# Substitutions in a nanobody against a helix-turn-helix protein

The surface covered by the nanobody had two main parts: the extended N-terminal segment of the target, and a neighboring patch of helices and loops with both nonpolar and acidic side chains. The target was a helix-turn-helix domain-containing protein from Hyphomicrobiales, possibly a single domain of it. All structures and outcomes here were computed predictions, untested by experiment.

Target sequence: MTIDIDDMLGMAPAKKRRKARSSRGPLHDLLTQALPDFMHARDGVCDLDRLAEKLDMTRQGVYKWFKPGRANRIPAKQVEEIVKLSANQRKRGREFVPATREDFWQFLS

Starting nanobody sequence: EVQLLESGGGLVQAGDSLRLSCAASGRTFSIYVLGWFRQAPGKEREFVAAISRSGGDTYYADSVKGRFTISRDNAKNTVYLQMNSLKPEDTAIYYCAAGVLITSPSGRLLIRFDYWGQGTQVTVSS

Backbone model:
Amino acid sequence: MTIDIDDMLGMAPAKKRRKARSSRGPLHDLLTQALPDFMHARDGVCDLDRLAEKLDMTRQGVYKWFKPGRANRIPAKQVEEIVKLSANQRKRGREFVPATREDFWQFLS
Amino acid sequence: EVQLLESGGGLVQAGDSLRLSCAASGRTFSIYVLGWFRQAPGKEREFVAAISRSGGDTYYADSVKGRFTISRDNAKNTVYLQMNSLKPEDTAIYYCAAGVLITSPSGRLLIRFDYWGQGTQVTVSS
């Protein structure tokens, strides 16, 4: 279920969004919030293929972070790059907060 | 998976106050926007309140503004809904939810709630 915050503030409502892909877990949910420039237009989740290209990694290299279930893990080197990317996002909402290393604490491999 | 468990519901009289709690499992609590929804019998689930990851921003449905207060304690993995000046129309099952803040391509702020609790009943009698 999606809530349009701007609609609650009396702004014109946006059209409904469709979900084509689901989240791969909490690490993916964090990346979705940290990297709005990399959000898949239809899916509302971080586009991992585009992220892999930006990080100069193979698709397999990025998808390894998302083991089935609750075992999302990411190397510290890649966290550093993502923190830099988050600080430079262009498609920020007014309540966007860039990600920090501390946000990734529980996901370090 | 995020697991959410509501508590604190009950039967109260109009004008009373009640505080709902929602506990989350694991250490992923701090990465989510949290919210409360409610569903009265025969009605669709409606938004009540939401709170940002840090707790710095809150959002309320017009029907509860000034009466309800959402808050969170990330150290305890808990979100609260303080409900004051309760009315019979507040009678519903209250659901805790966790989600993500998204900025749409047109720049609108959206919260997508993907994780839900089982609900706790609040009944307000005249």

Residues are numbered sequentially along each chain, without an antibody numbering scheme. In the starting model, the binder's CDR3 paired backbone to backbone with the target's N-terminal segment, while CDR1 lay against the helix bearing target P26, D29 and Q33. Each design was made from the best design so far, initially the starting nanobody, and compared with it.

## Design 1: T28S and Y32D

In CDR1, T28 rested against target P26, and Y32 lay against target D29 and hydrogen-bonded to it. With T28S and Y32D, the design ranked lower and was set aside. The binder shifted, S28 kept no steady contact, and D32 formed a salt bridge with target R21. Binder R27 traded its hydrogen bond with target Q106 for a salt bridge with target D103. Repulsion between D32 and target D29 may have driven the shift, although the substitutions were not separated.

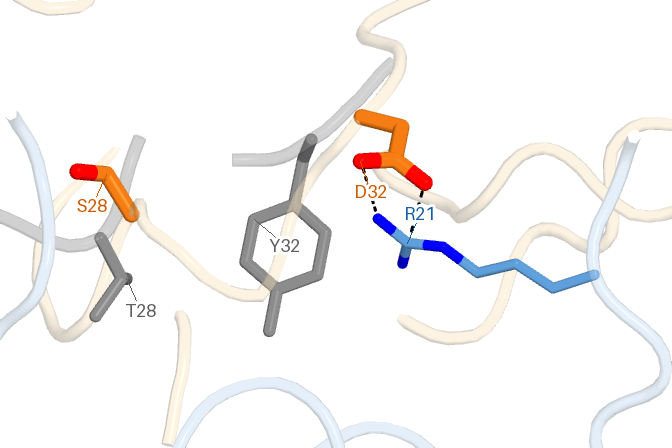
Y32D and T28S with target R21, the old binder overlaid on the new pose; in close-ups, old side chains are gray, new ones orange and target residues blue. Each close-up shows one of several predicted models, with close polar atoms joined by dashes; some don't hold up in repeat predictions, and the text doesn't count them.

## Design 2: Y32N

Y32N alone replaced the tyrosine that hydrogen-bonded to target D29. It was predicted to destabilize the complex greatly and was dropped. The binder could no longer be placed with confidence. Asparagine can donate a hydrogen bond, but probably lacked the reach and broad aromatic surface of tyrosine.

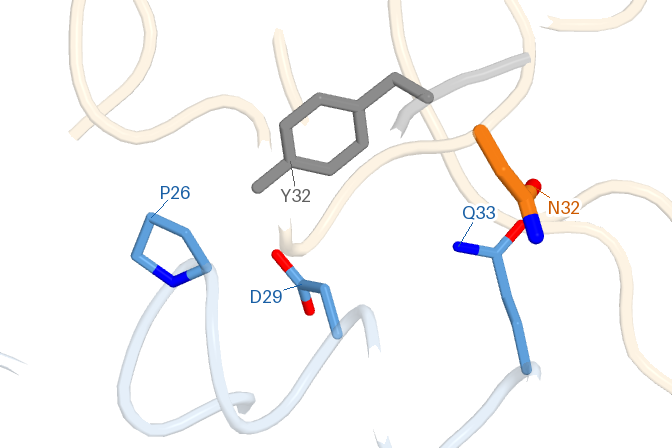
Y32N overlaid on the earlier pose, with target P26, D29 and Q33.

## Design 3: S106F

S106F changed a CDR3 serine that had no steady contact with the target. The ranking was essentially unchanged, and the starting nanobody was kept. F106 found no lasting partner either, and binder I102 lost its contact with target G44. A large nonpolar side chain apparently offered little where it had no surface to cover.

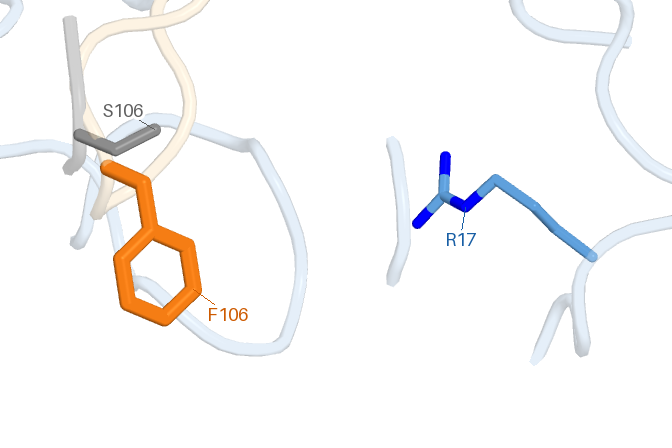
S106F with target R17.

## Design 4: Y59R and I111L

Y59, in CDR2, touched target I5, M8 and E95 and hydrogen-bonded to E95. I111, in CDR3, paired with the backbone of target I3 and touched target I5. Together, Y59R and I111L were predicted to weaken binding and were not kept. R59 only grazed target I5 and formed no salt bridge with E95, while L111 touched target I3 without the backbone pairing. Losing either the aromatic ring or a β-branched residue suited to strands could have been responsible.

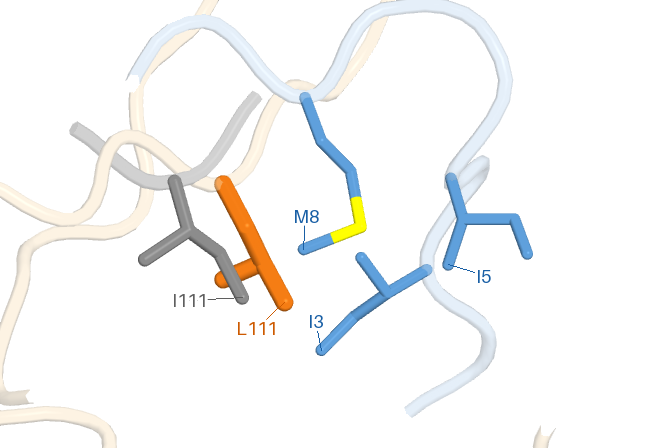
I111L with target I3, I5 and M8.

## Design 5: I31Y and Y59R

I31Y changed a CDR1 residue that nestled against target P26 and L30 and made a backbone hydrogen bond to target Q33. Y59R again replaced the tyrosine beside target I5, M8 and E95. This pair ranked far lower and was discarded. No reliable binding arrangement emerged. Tyrosine may have been too bulky at position 31, but its effect could not be separated from that of Y59R.

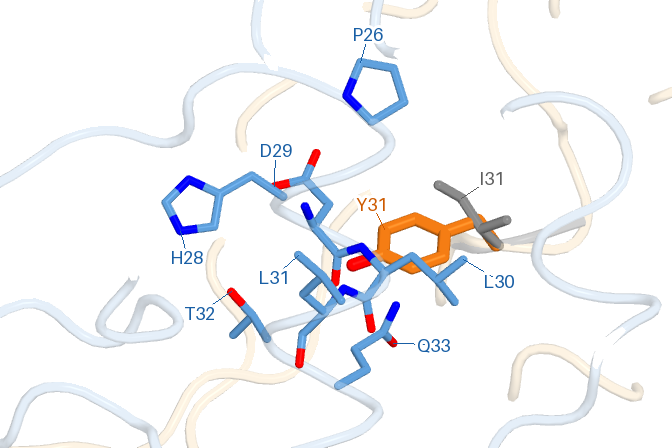
I31Y overlaid on the earlier pose, with target P26 and H28 through Q33.

## Design 6: Y115W

Y115, at the end of CDR3, hydrogen-bonded to target D29. Predicted binding was much weaker with Y115W, which was rejected. The binder's position became uncertain. Tryptophan is larger and holds its hydrogen-bond donor elsewhere, so it probably could not stand in for the tyrosine hydroxyl.

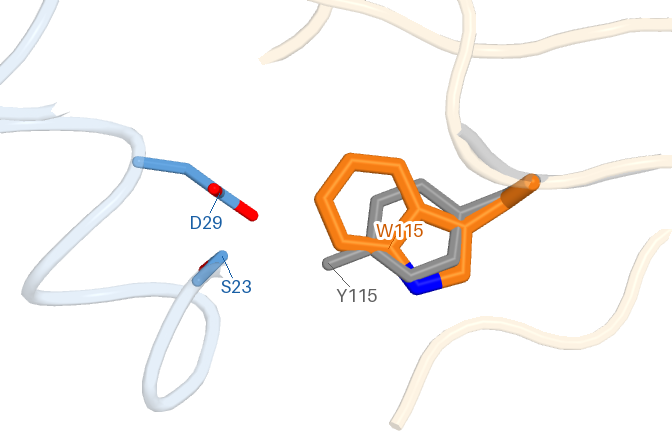
Y115W overlaid on the earlier pose, with target S23 and D29.

## Design 7: Y32F and G99P

Y32F removed the hydroxyl from the tyrosine bonded to target D29, and G99P replaced a CDR3 glycine that only brushed target Q33. The design ranked far below the starting nanobody and went no further. Its placement on the target was unreliable. The missing hydroxyl, proline's restriction of the CDR3 backbone, or both could have accounted for this.

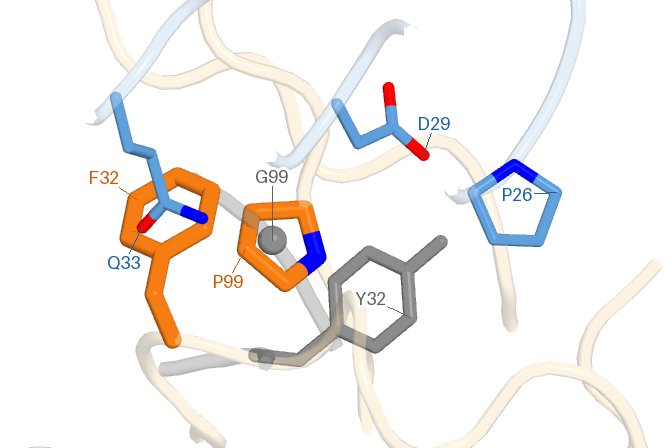
Y32F and G99P overlaid on the earlier pose, with target P26, D29 and Q33.

## Design 8: Y32G and Y115F

Y32G and Y115F changed both tyrosines that hydrogen-bonded to target D29. A large destabilization was predicted, and neither substitution was retained. The model settled on no dependable orientation. Neither new residue had a side-chain donor, which plausibly left the target carboxylate without its partners.

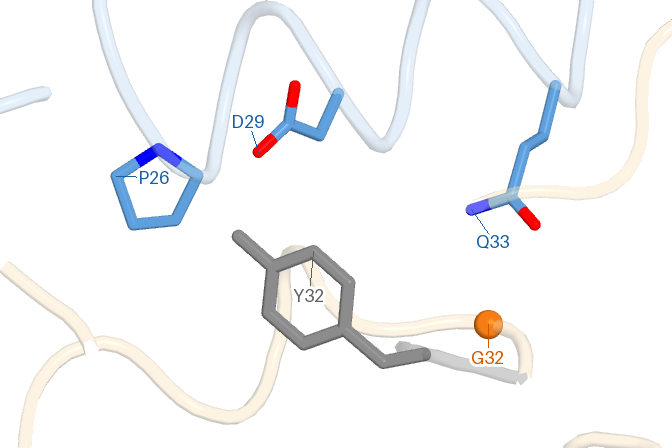
Y32G overlaid on the earlier pose, with target P26, D29 and Q33.

## Design 9: Y32D and D57N

Y32D again replaced a partner of target D29, while D57N neutralized a CDR2 aspartate lying against the like-charged target E95. The combination ranked much lower, so the starting nanobody remained the best design so far. No trustworthy complex was obtained. Given designs 1 and 2, loss of Y32 was the likelier cause and could have masked any effect of D57N.

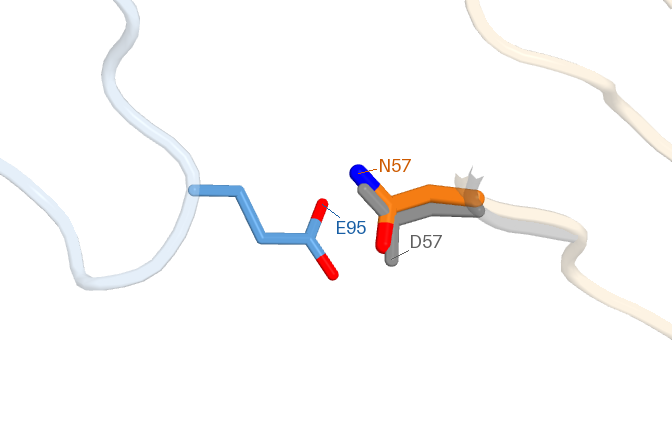
D57N overlaid on the earlier pose, with target E95.

## Design 10: R27T and V100Y

R27, in CDR1, made a backbone hydrogen bond to target Q106, and V100, in CDR3, sat against target D29 and Q33. R27T with V100Y was predicted to weaken binding sharply and was abandoned. The binding geometry was left unresolved. A tyrosine at position 100 may have crowded the target helix, though R27T could also have contributed.

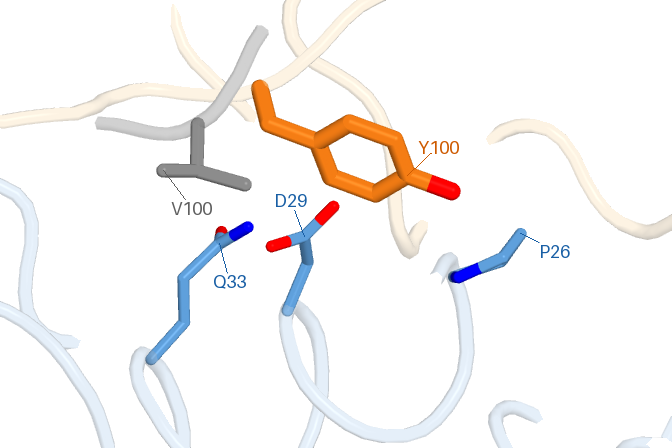
V100Y with target P26, D29 and Q33.

## Design 11: T28W

T28W enlarged the CDR1 residue that rested against target P26. It was predicted to stabilize the complex and became the best design so far. W28 kept the P26 contact and also reached target Q106 and F107. The indole ring probably helped by covering a largely nonpolar patch that threonine was too small to span.

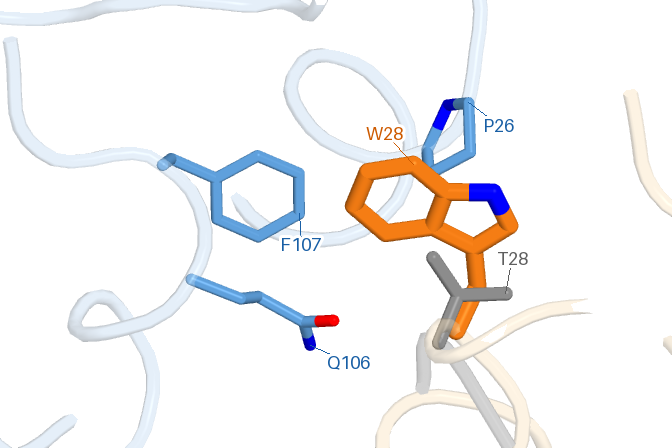
T28W with target P26, Q106 and F107.

## Design 12: R53K

R53, in CDR2, formed a salt bridge with target D103. Added to design 11, R53K lowered the ranking and was not carried forward. K53 lost the bridge and only skimmed target Q33, and binder L101 lost its backbone hydrogen bond to Q33. Since the charge was conserved, arginine's reach and broad guanidinium group were probably what mattered.

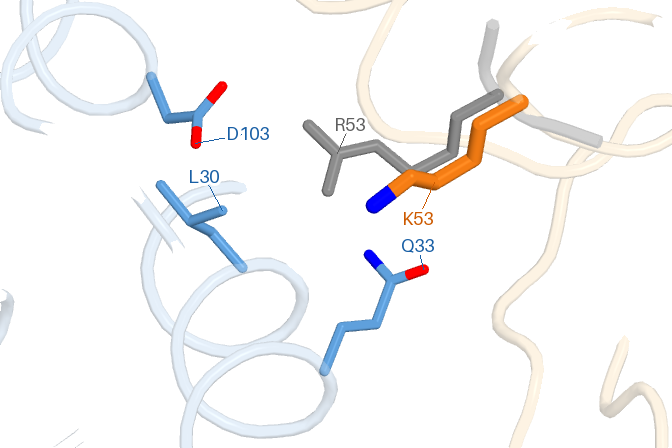
R53K with target L30, Q33 and D103.

## Design 13: D57N and I102L

D57 lay close to the like-charged target E95, and I102, in CDR3, touched target M39. Introducing D57N and I102L into design 11 was predicted to strengthen binding, making this the best design so far. N57 lay against E95 without the charge conflict, and L102 still touched M39, although binder R27 now approached the like-charged target R73. Relief of repulsion at position 57 was the simplest explanation, but neither substitution was tested alone.

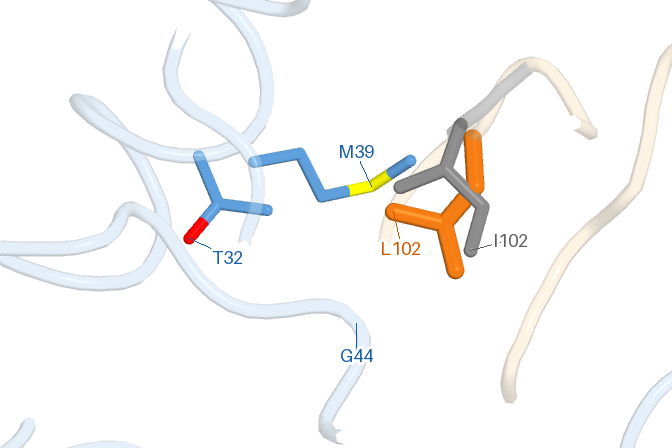
I102L with target T32, M39 and G44.

## Design 14: R108K and L109T

In CDR3, R108 touched target D4 and D6 and formed salt bridges with target D4 and D7. L109 made backbone hydrogen bonds with target I5 and D6 and touched target I5, R94 and E95. With R108K and L109T, the design ranked higher than design 13 and replaced it. K108 kept the salt bridges, while T109 kept the backbone bonds and added a hydrogen bond to the backbone of target R94. That bond and threonine's preference for strands may have helped, though the gain belonged to the pair.

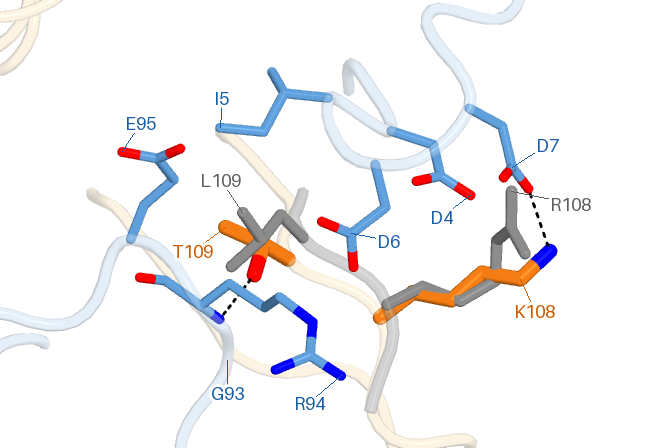
L109T and R108K with target D4 through D7 and G93 through E95.

## Design 15: W28T and L110K

W28T restored threonine in place of the tryptophan spanning target P26, Q106 and F107. L110K changed a CDR3 leucine lying against target T2 and D4. The complex was predicted to be less stable, and design 14 was kept. T28 touched P26 and F107 and made a backbone hydrogen bond to Q106, whereas K110 held no steady contact despite the nearby acidic D4. Both substitutions probably reduced the nonpolar surface buried.

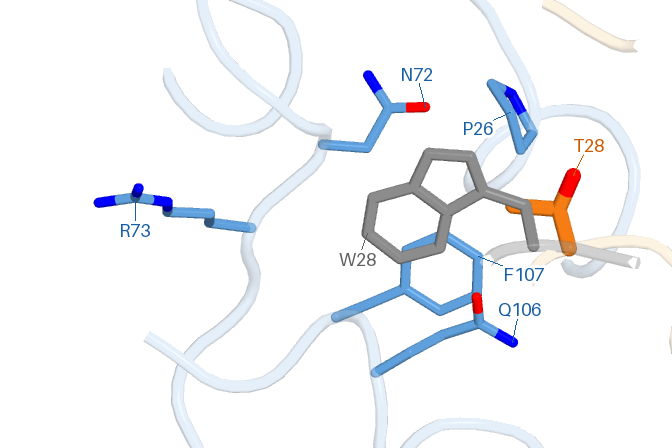
W28T with target P26, N72, R73, Q106 and F107.

## Design 16: Y32F and Y59R

Y32 hydrogen-bonded to target D29, while Y59 touched target I5 and M8 and hydrogen-bonded to target E95. Y32F with Y59R ranked below design 14 and was not adopted. F32 stayed against D29 without the hydrogen bond. R59 touched I5 and bonded to its backbone, but lost M8 and E95. Each tyrosine seemed to supply both a ring and a well-placed hydroxyl, though their separate shares of the loss were unknown.

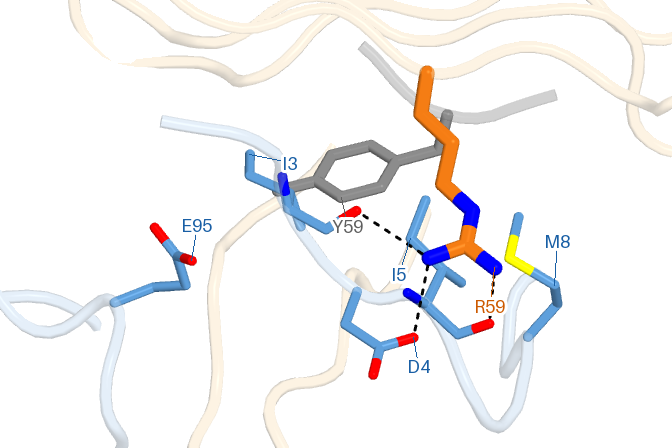
Y59R with target I3, D4, I5, M8 and E95.

## Design 17: W28T and T109L

W28T again replaced the tryptophan against target P26, Q106 and F107, and T109L replaced the threonine bonded to the backbone of target R94. These reversions were predicted to weaken binding, leaving design 14 in place. T28 touched P26 and made a backbone hydrogen bond to Q106, but lost F107. L109 kept its backbone bonds to target I5 and D6 and touched R94 without bonding to it. Design 11 suggested that losing tryptophan explained at least part of the decline.

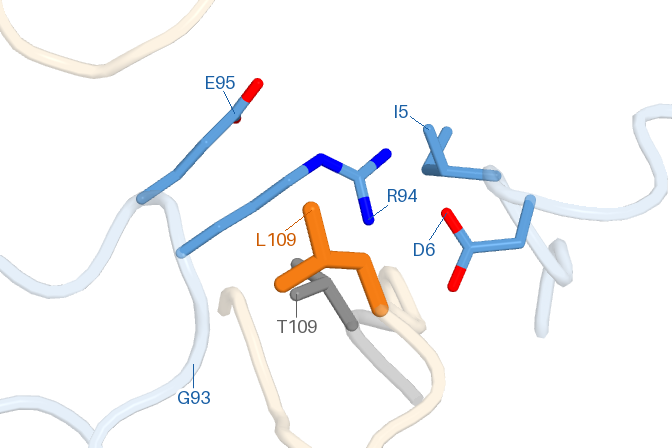
T109L with target I5, D6, G93, R94 and E95.

## The best design overall

Design 14, carrying T28W, D57N, I102L, R108K and L109T, was the best overall. It ranked far higher than the starting nanobody, and its interface was predicted with confidence.

Final nanobody sequence: EVQLLESGGGLVQAGDSLRLSCAASGRWFSIYVLGWFRQAPGKEREFVAAISRSGGNTYYADSVKGRFTISRDNAKNTVYLQMNSLKPEDTAIYYCAAGVLLTSPSGKTLIRFDYWGQGTQVTVSS

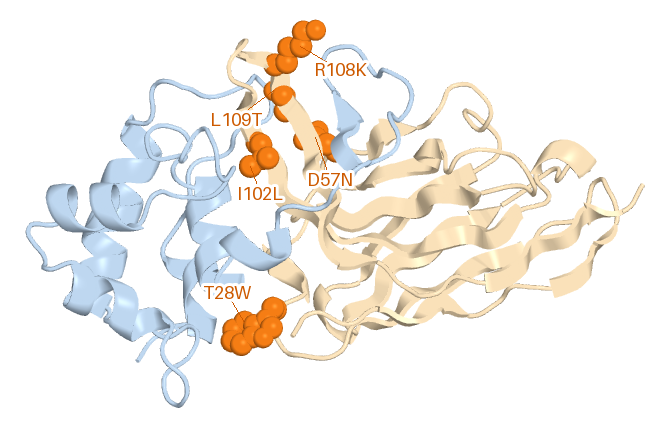
The whole final complex, with the target pale blue, the binder pale orange and side chains that differ from the start as orange spheres.

## What the predictions favored against this target

The predicted interface rested on backbone pairing of binder positions 109, 111 and 113 with target I5, I3 and M1, with framework F37, F47 and W116 covering nonpolar side chains of that segment. Along this CDR3 stretch, the predictions favored a positive residue at 108 facing target D4 and D7, threonine at 109, and the original L110 and I111, although these were only varied in pairs.

On the helical patch, they favored a large aromatic residue at binder position 28 over target P26 and F107, tyrosines at 32 and 115 bonded to target D29, and arginine at 53 reaching target D103. Beside target E95, neutral asparagine at 57 and tyrosine at 59 were preferred, again on evidence from paired substitutions.

The predictions argued against replacing either tyrosine at target D29, shortening R53 to lysine, or putting arginine at 59 merely because an acidic residue lay nearby. Tyrosine at the compact binder positions 31 and 100 was also disfavored, with less certain attribution. Added bulk brought no gain at position 106, and was favored where it could cover an adjoining nonpolar patch of the target.